Mutational analysis of a minibinder against S-adenosylmethionine tRNA ribosyltransferase

The target is S-adenosylmethionine tRNA ribosyltransferase from Actinomycetes, possibly a single domain of it, with the sequence: MDDVDARLERAIGALLDDRRAGATICPSEAARAVDPQGWRGLVPAARAAAGRLAAAGRVEVTQRGEVVDVATARGPVRVRRRHGGPPAGGSSLGGP

The starting design is a 77-residue minibinder with the sequence: PLVSEAEFARAERTLENMFEEYYQLAGGSGKISEEAFDEIMEDFIAFIREEYPPEEARELIARAREGFRRMARRYLQ

Predicted starting complex, target first:
Amino acid sequence: MDDVDARLERAIGALLDDRRAGATICPSEAARAVDPQGWRGLVPAARAAAGRLAAAGRVEVTQRGEVVDVATARGPVRVRRRHGGPPAGGSSLGGP
Amino acid sequence: PLVSEAEFARAERTLENMFEEYYQLAGGSGKISEEAFDEIMEDFIAFIREEYPPEEARELIARAREGFRRMARRYLQ
Repeated sequence: MDDVDARLERAIGALLDDRRAGATICPSEAARAVDPQGWRGLVPAARAAAGRLAAAGRVEVTQRGEVVDVATARGPVRVRRRHGGPPAGGSSLGGP
Repeated sequence: PLVSEAEFARAERTLENMFEEYYQLAGGSGKISEEAFDEIMEDFIAFIREEYPPEEARELIARAREGFRRMARRYLQ
């Protein structure tokens, strides 16, 4: 079973952990990291992955600077590491 | 220039990603309205202003608008 959802979560976490606190990414960056050629088909899954990380307290999903529920948001969203929370990539696939 | 080419490329890619996400969520056909275009640009500008000092943000926005204008010709037809 291809666990693309876990790969997207790890990509979000890795992208955010590589950046300063407060920096943001969009789900498409994670989708591109996982599948550069098929990333458009992964956009809904990447948004869902961001939502799971937000529910776990690892990230916030925003539009125009306001935290939103990615499941109901329309259009592009941004993902940022939650200030003072655990690292976004803390749920690793098994180490370095 | 105040912004490295790598940072410019990332900002331009972010704008492209935002534009393409809207286009694909709309079904990957048809045209993007001027209202949607303005909304996407406002979201991009807010993002850049959050991540960069004002001087760098202005340069990033200006350079990304030029690249986006070339793509917009394709989508606005």

All structures and effects on binding described here are computational predictions rather than measurements.

The first round makes the mutation L25A in the binder's first helix, and predicted affinity is similar to that of the starting design. Leu25 only grazes target Gly75, and alanine has no lasting contact, so there seems little packing to lose. A salt bridge from binder Glu39 to target Arg64 also disappears at no evident cost. The starting design remains the incumbent, the best design so far, on which each new variant is built.

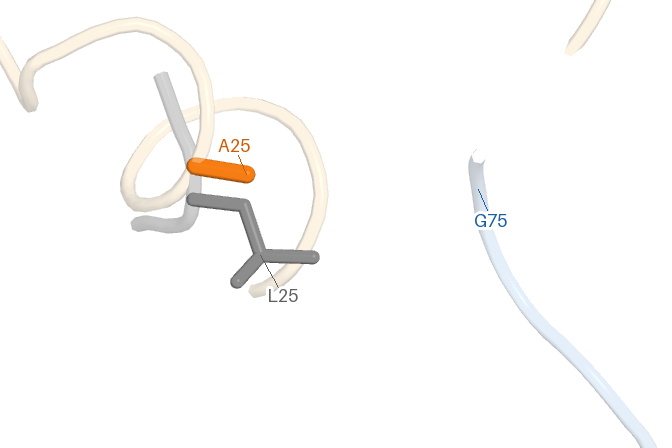
The L25A site beside target Gly75, with the old side chain in gray, the new one in orange and the target in blue. The close-ups each come from a single predicted structure, whose polar contacts are dashed; only those that persist from model to model count as bonds in the text.

With E51Y, in the second helix, the modelled interaction is undermined. Binder Glu51 forms a salt bridge with target Arg19 and rests against target Ala23, whereas the tyrosine variant cannot be placed reliably. A bulky, neutral ring probably suits this polar loop poorly, and Glu51 stays.

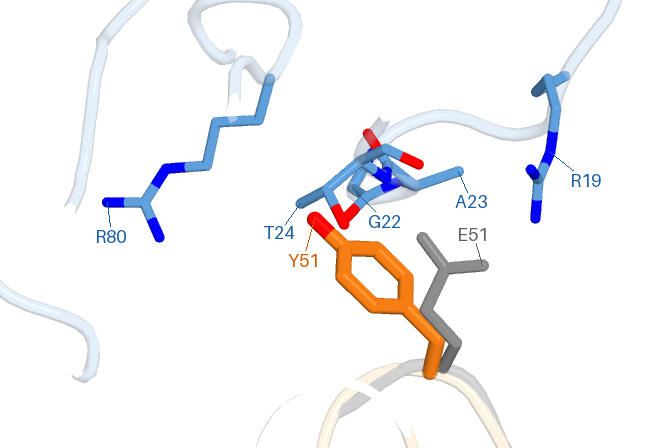
E51Y superimposed on the earlier design's pose, with target Arg19, Gly22, Ala23, Thr24 and Arg80.

Predicted binding by the E20D variant trails that of the incumbent. In the binder's first helix, Glu20 lies against target Trp39 and Arg40 and pairs with the arginine's charge; with aspartate, no dependable complex emerges. Since the charge is preserved, the missing methylene may be needed for reach and packing. The mutation is dropped.

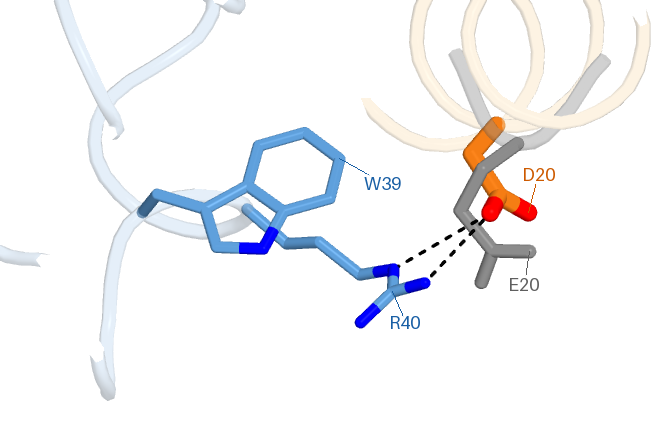
E20D beside target Trp39 and Arg40.

For F68M, the computed binding outlook is positive, and the variant becomes the incumbent. Neither side chain at this third-helix position keeps a contact with the target, so direct contacts do not explain the gain. A flexible methionine might let the binder's helices settle differently.

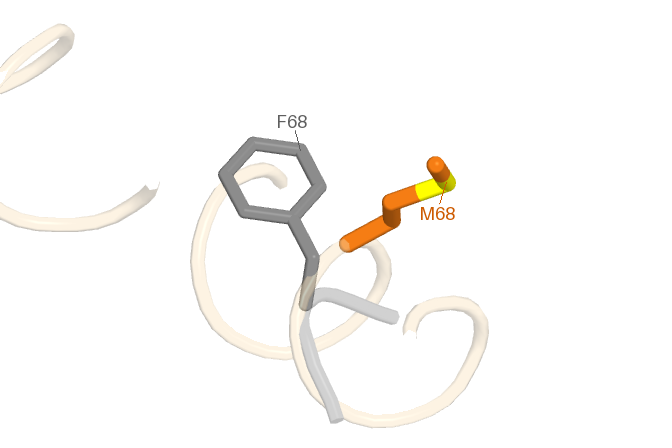
The F68M site, with no target residue near enough to be drawn.

Variant E51L has lower predicted affinity than the incumbent. Binder Glu51 now touches target Ala23 and hydrogen bonds to target Arg20 and Thr24, engaging both the backbone and the side chain of the threonine. Leucine leaves the binding mode uncertain, plausibly because a hydrocarbon side chain cannot accept hydrogen bonds, and it is not retained.

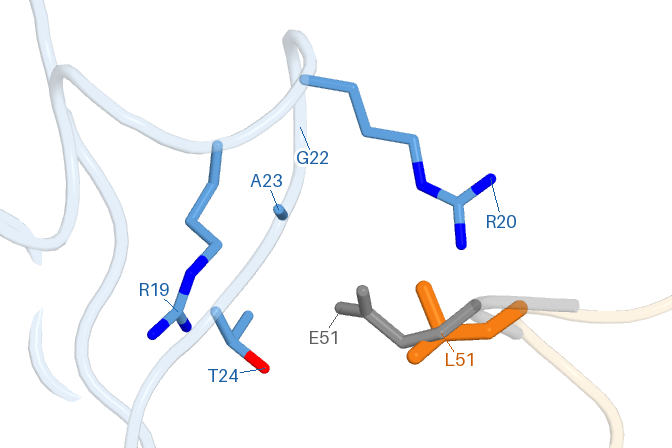
E51L with target Arg19, Arg20, Gly22, Ala23 and Thr24.

The next round pairs E21H with E50D, and the modelled interaction is severely undermined. Binder Glu21, in the first helix, sits among target Pro27, Val43 and Pro76 and forms a salt bridge with target Arg47, while binder Glu50 has no regular partner. The variant has no convincing placement and is discarded. Loss of the well-packed acid at position 21 is the likelier cause, although the two mutations are not separated.

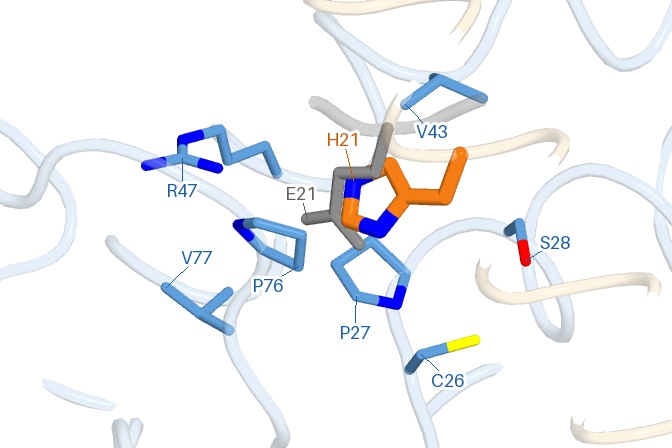
E21H among target residues including Pro27, Val43, Arg47 and Pro76.

Binding by the L25I and E42D variant is predicted to surpass that of the incumbent, and both mutations are carried forward. Binder Ile25 leans on target Arg47, as leucine does by this stage, while binder Asp42 gives up a marginal contact with target Arg64. Nearby, binder Glu21 gains a hydrogen bond to the backbone of target Val77. The β-branched isoleucine may help seat this end of the first helix, but neither mutation can be credited alone.

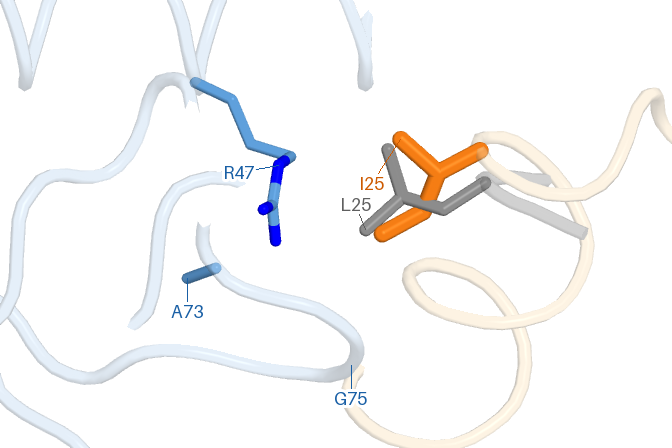
L25I with target Arg47, Ala73 and Gly75.

For R10I, E20M, E21V and D43Y together, the computed outlook is strongly negative. The original binder residues all form salt bridges: Arg10 with target Glu29, Glu20 with target Arg40, Glu21 with target Arg47, and Asp43 with target Arg64. Their replacements are all uncharged, and no credible complex results. Removing so much charge pairing probably explains the decline, though the individual costs are unknown. The incumbent stands.

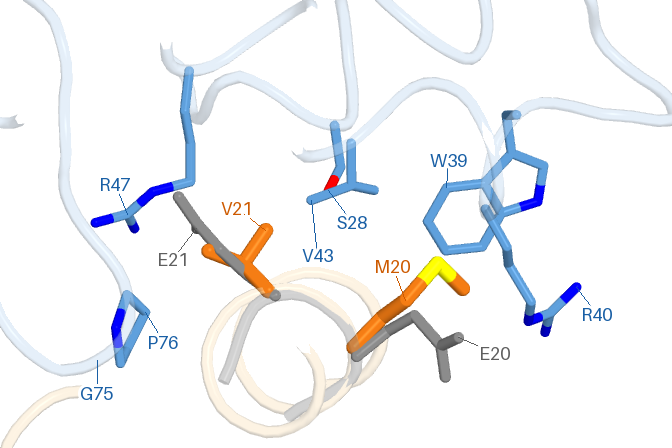
E21V and E20M superimposed on the earlier design's pose, with target residues including Trp39, Arg40, Val43 and Arg47.

Variant M18Y is similar to the incumbent in predicted affinity. Binder Met18 rests on target Pro76, and tyrosine extends that contact to target Arg78. However, binder Glu21 loses its packing against target Pro76 and its hydrogen bond to target Val77. The gain and losses may cancel, and methionine is kept.

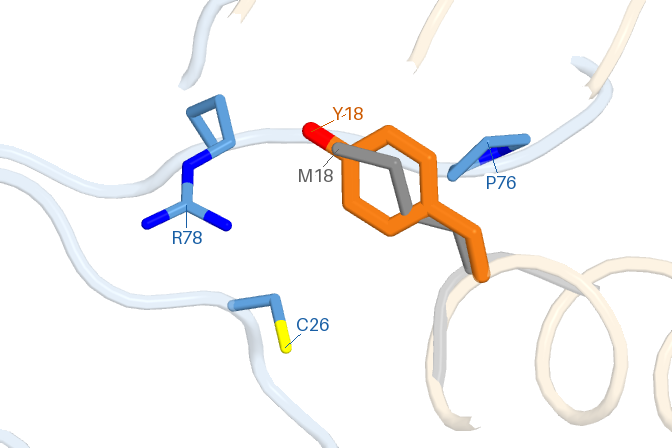
M18Y with target Cys26, Pro76 and Arg78.

With N17D and E51D, the modelled interaction is essentially undisturbed. Binder Asp17 turns the asparagine's hydrogen bond with target Arg32 into a salt bridge and adds a hydrogen bond to target Ser28, but binder Glu16 loses its own bridge to that arginine. Binder Asp51 keeps both bonds to target Thr24 while losing the one to target Arg20, and binder Ala46 comes to touch target Arg64. These exchanges appear to balance, and the pair is not adopted in this round.

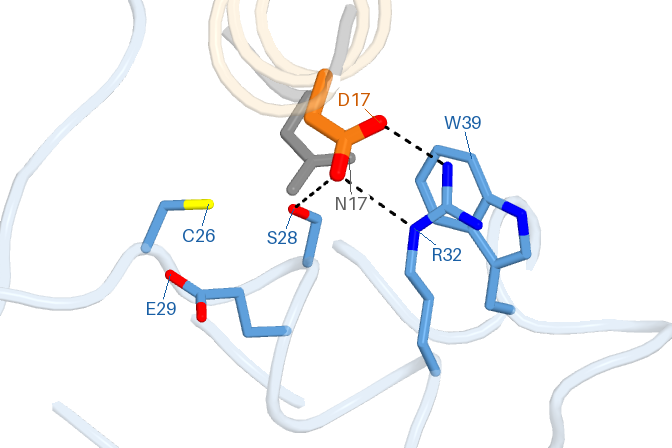
N17D with target Cys26, Ser28, Glu29, Arg32 and Trp39.

Predicted binding by the E16Y and F47L variant falls far behind that of the incumbent. Binder Glu16 bridges target Arg32 and Arg40 and touches target Trp39, while binder Phe47, in the second helix, lies against target Arg78. The variant finds no reliable orientation and is set aside. The cause could be the lost charge, the loss of an aromatic face against arginine, or the added bulk at position 16.

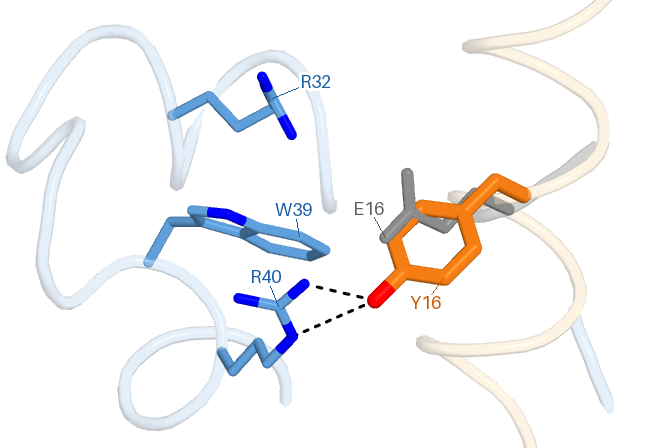
E16Y with target Arg32, Trp39 and Arg40.

For T14N, N17D, D43E and E51D, the computed outlook is strongly positive, and all four enter the incumbent. Where binder Thr14 only skims the surface, Asn14 hydrogen bonds to target Arg78. The longer binder Glu43 keeps the salt bridge to target Arg64, adds a bond to its backbone and reaches target Gln63. Binder Asp17 engages target Ser28, Arg32 and Trp39, and binder Asp51 holds target Ala23 and Thr24. Elsewhere, binder Glu7 gains a bridge to target Arg19, while binder Glu16 loses both of its bridges. Because N17D and E51D are neutral as a pair, the gain probably depends on T14N, D43E or both, perhaps acting with the new aspartates.

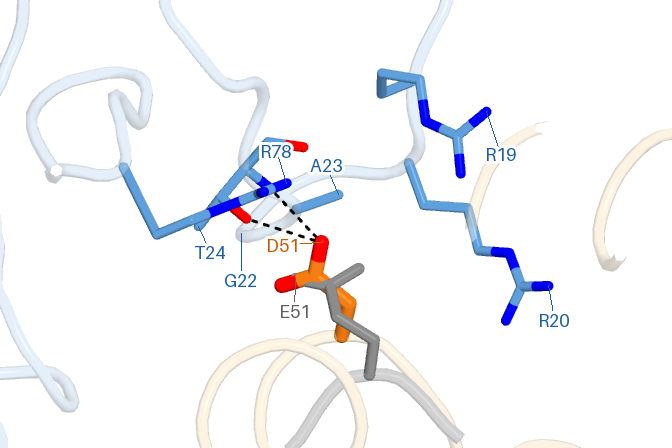
E51D with target Arg19, Arg20, Gly22, Ala23, Thr24 and Arg78.

The variant carrying R13Q and E50H has a predicted affinity close to the incumbent's. Glutamine at binder position 13 still touches target Arg32 without placing two positive charges together, and binder position 50 remains peripheral. Binder Asn14 gains a hydrogen bond to target Glu29, but binder Glu7 loses its bridge to target Arg19. Any relief of repulsion seems small or offset, and neither mutation is kept.

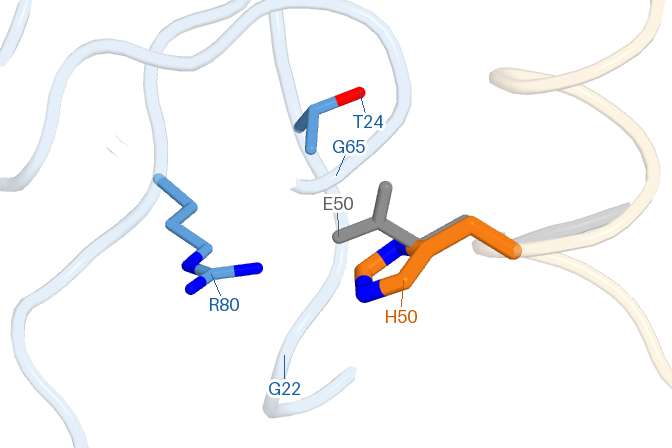
E50H with target Gly22, Thr24, Gly65 and Arg80.

When R13Q is combined with N14D, the modelled interaction is greatly weakened. Binder Gln13 again touches target Arg32. Binder Asp14 replaces the hydrogen bond to target Arg78 with a salt bridge, but also brings its negative charge close to target Glu29. Despite small gains elsewhere, binder Arg10 loses its packing on target Arg19 and its bond to target Thr24, and the binder's Glu7 bridge breaks again. Since R13Q is tolerated in the previous round, repulsion at Asp14 is the more plausible cause. The incumbent is unchanged.

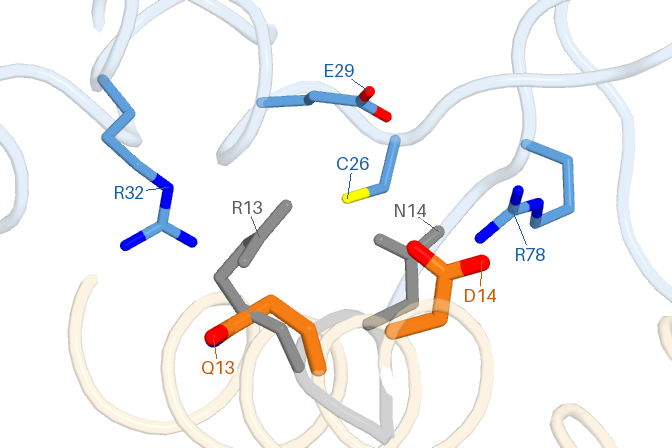
N14D and R13Q with target Cys26, Glu29, Arg32 and Arg78.

Binding by the E21I variant is expected to trail that of the incumbent. Isoleucine touches only target Val43, forfeiting the glutamate's contacts with target Pro27, Arg47, Pro76 and Val77, and binder Ile25 also parts from target Arg47. Although partly hydrophobic, this site appears to need a carboxylate at the tip of the side chain, and Glu21 is retained.

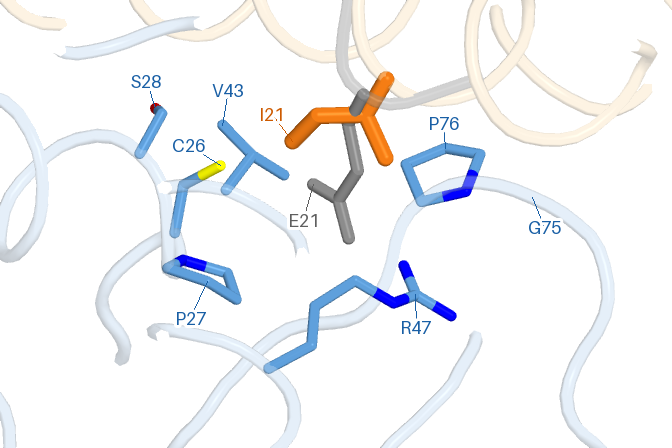
E21I among target residues including Pro27, Val43, Arg47 and Pro76.

For R10N, E20I, Q24H and E43D, the computed outlook is sharply negative, and the set is rejected. Binder Asn10 loses the arginine's links to target Glu29 and Thr24. Binder Ile20 still lies against target Trp39 and Arg40 but cannot form a salt bridge, and binder Asp43 keeps its bridge to target Arg64 but no longer reaches that residue's backbone or target Gln63. The binder's Glu7 bridge is also lost. New hydrogen bonds, from binder His24 to the backbone of target Arg40 and from binder Asn14 to target Glu29, apparently fail to compensate, though no single mutation can be blamed.

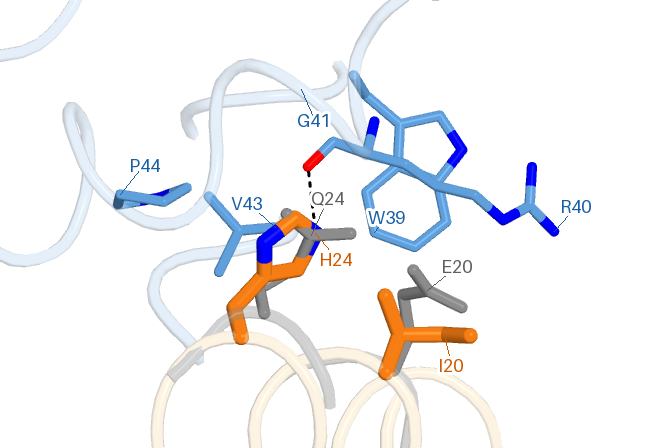
Q24H and E20I with target Trp39, Arg40, Gly41, Val43 and Pro44.

The variant with Y22Q and K31R has a far lower predicted affinity and is not adopted. Binder Tyr22 only brushes target Arg74, its replacement only brushes target Gly75 and Pro76, and binder position 31, in a loop, has no persistent target contact either way. The contacts do not account for the loss, which might arise within the binder's own fold.

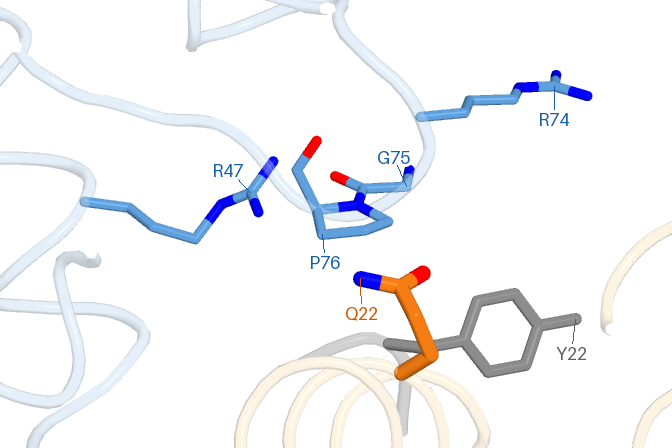
Y22Q with target Arg47, Arg74, Gly75 and Pro76.

The best design overall carries T14N, N17D, L25I, E42D, D43E, E51D and F68M. It has a confidently modelled interface and is predicted to bind far better than the starting design. Its sequence is: PLVSEAEFARAERNLEDMFEEYYQIAGGSGKISEEAFDEIMDEFIAFIREDYPPEEARELIARAREGMRRMARRYLQ

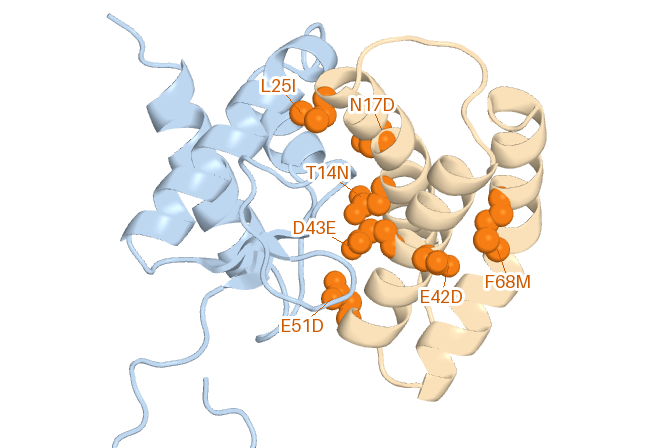
The final complex, with the target in pale blue, the binder in pale orange and side chains that differ from the start as orange spheres.

The predictions favor a binder that meets this arginine-rich surface with acids of suitable reach. On the binder's first helix, they favor glutamate at position 20 for target Trp39 and Arg40, and at position 21 for target Arg47 and its hydrophobic surroundings. On the second, position 51 suits an acid that can hydrogen bond to target Thr24. The best combination also places binder Asp17 at target Arg32, binder Glu43 at target Arg64, and the neutral binder Asn14 between target Glu29 and Arg78. It retains the binder's Arg10, Tyr22 and Phe47, although these are changed only alongside other residues, and includes Ile25 at the interface and Met68 away from it. The predictions disfavor shortening the binder's Glu20, replacing its acids at positions 21 or 51 with hydrophobic side chains and, most probably, putting a negative charge at position 14 beside target Glu29.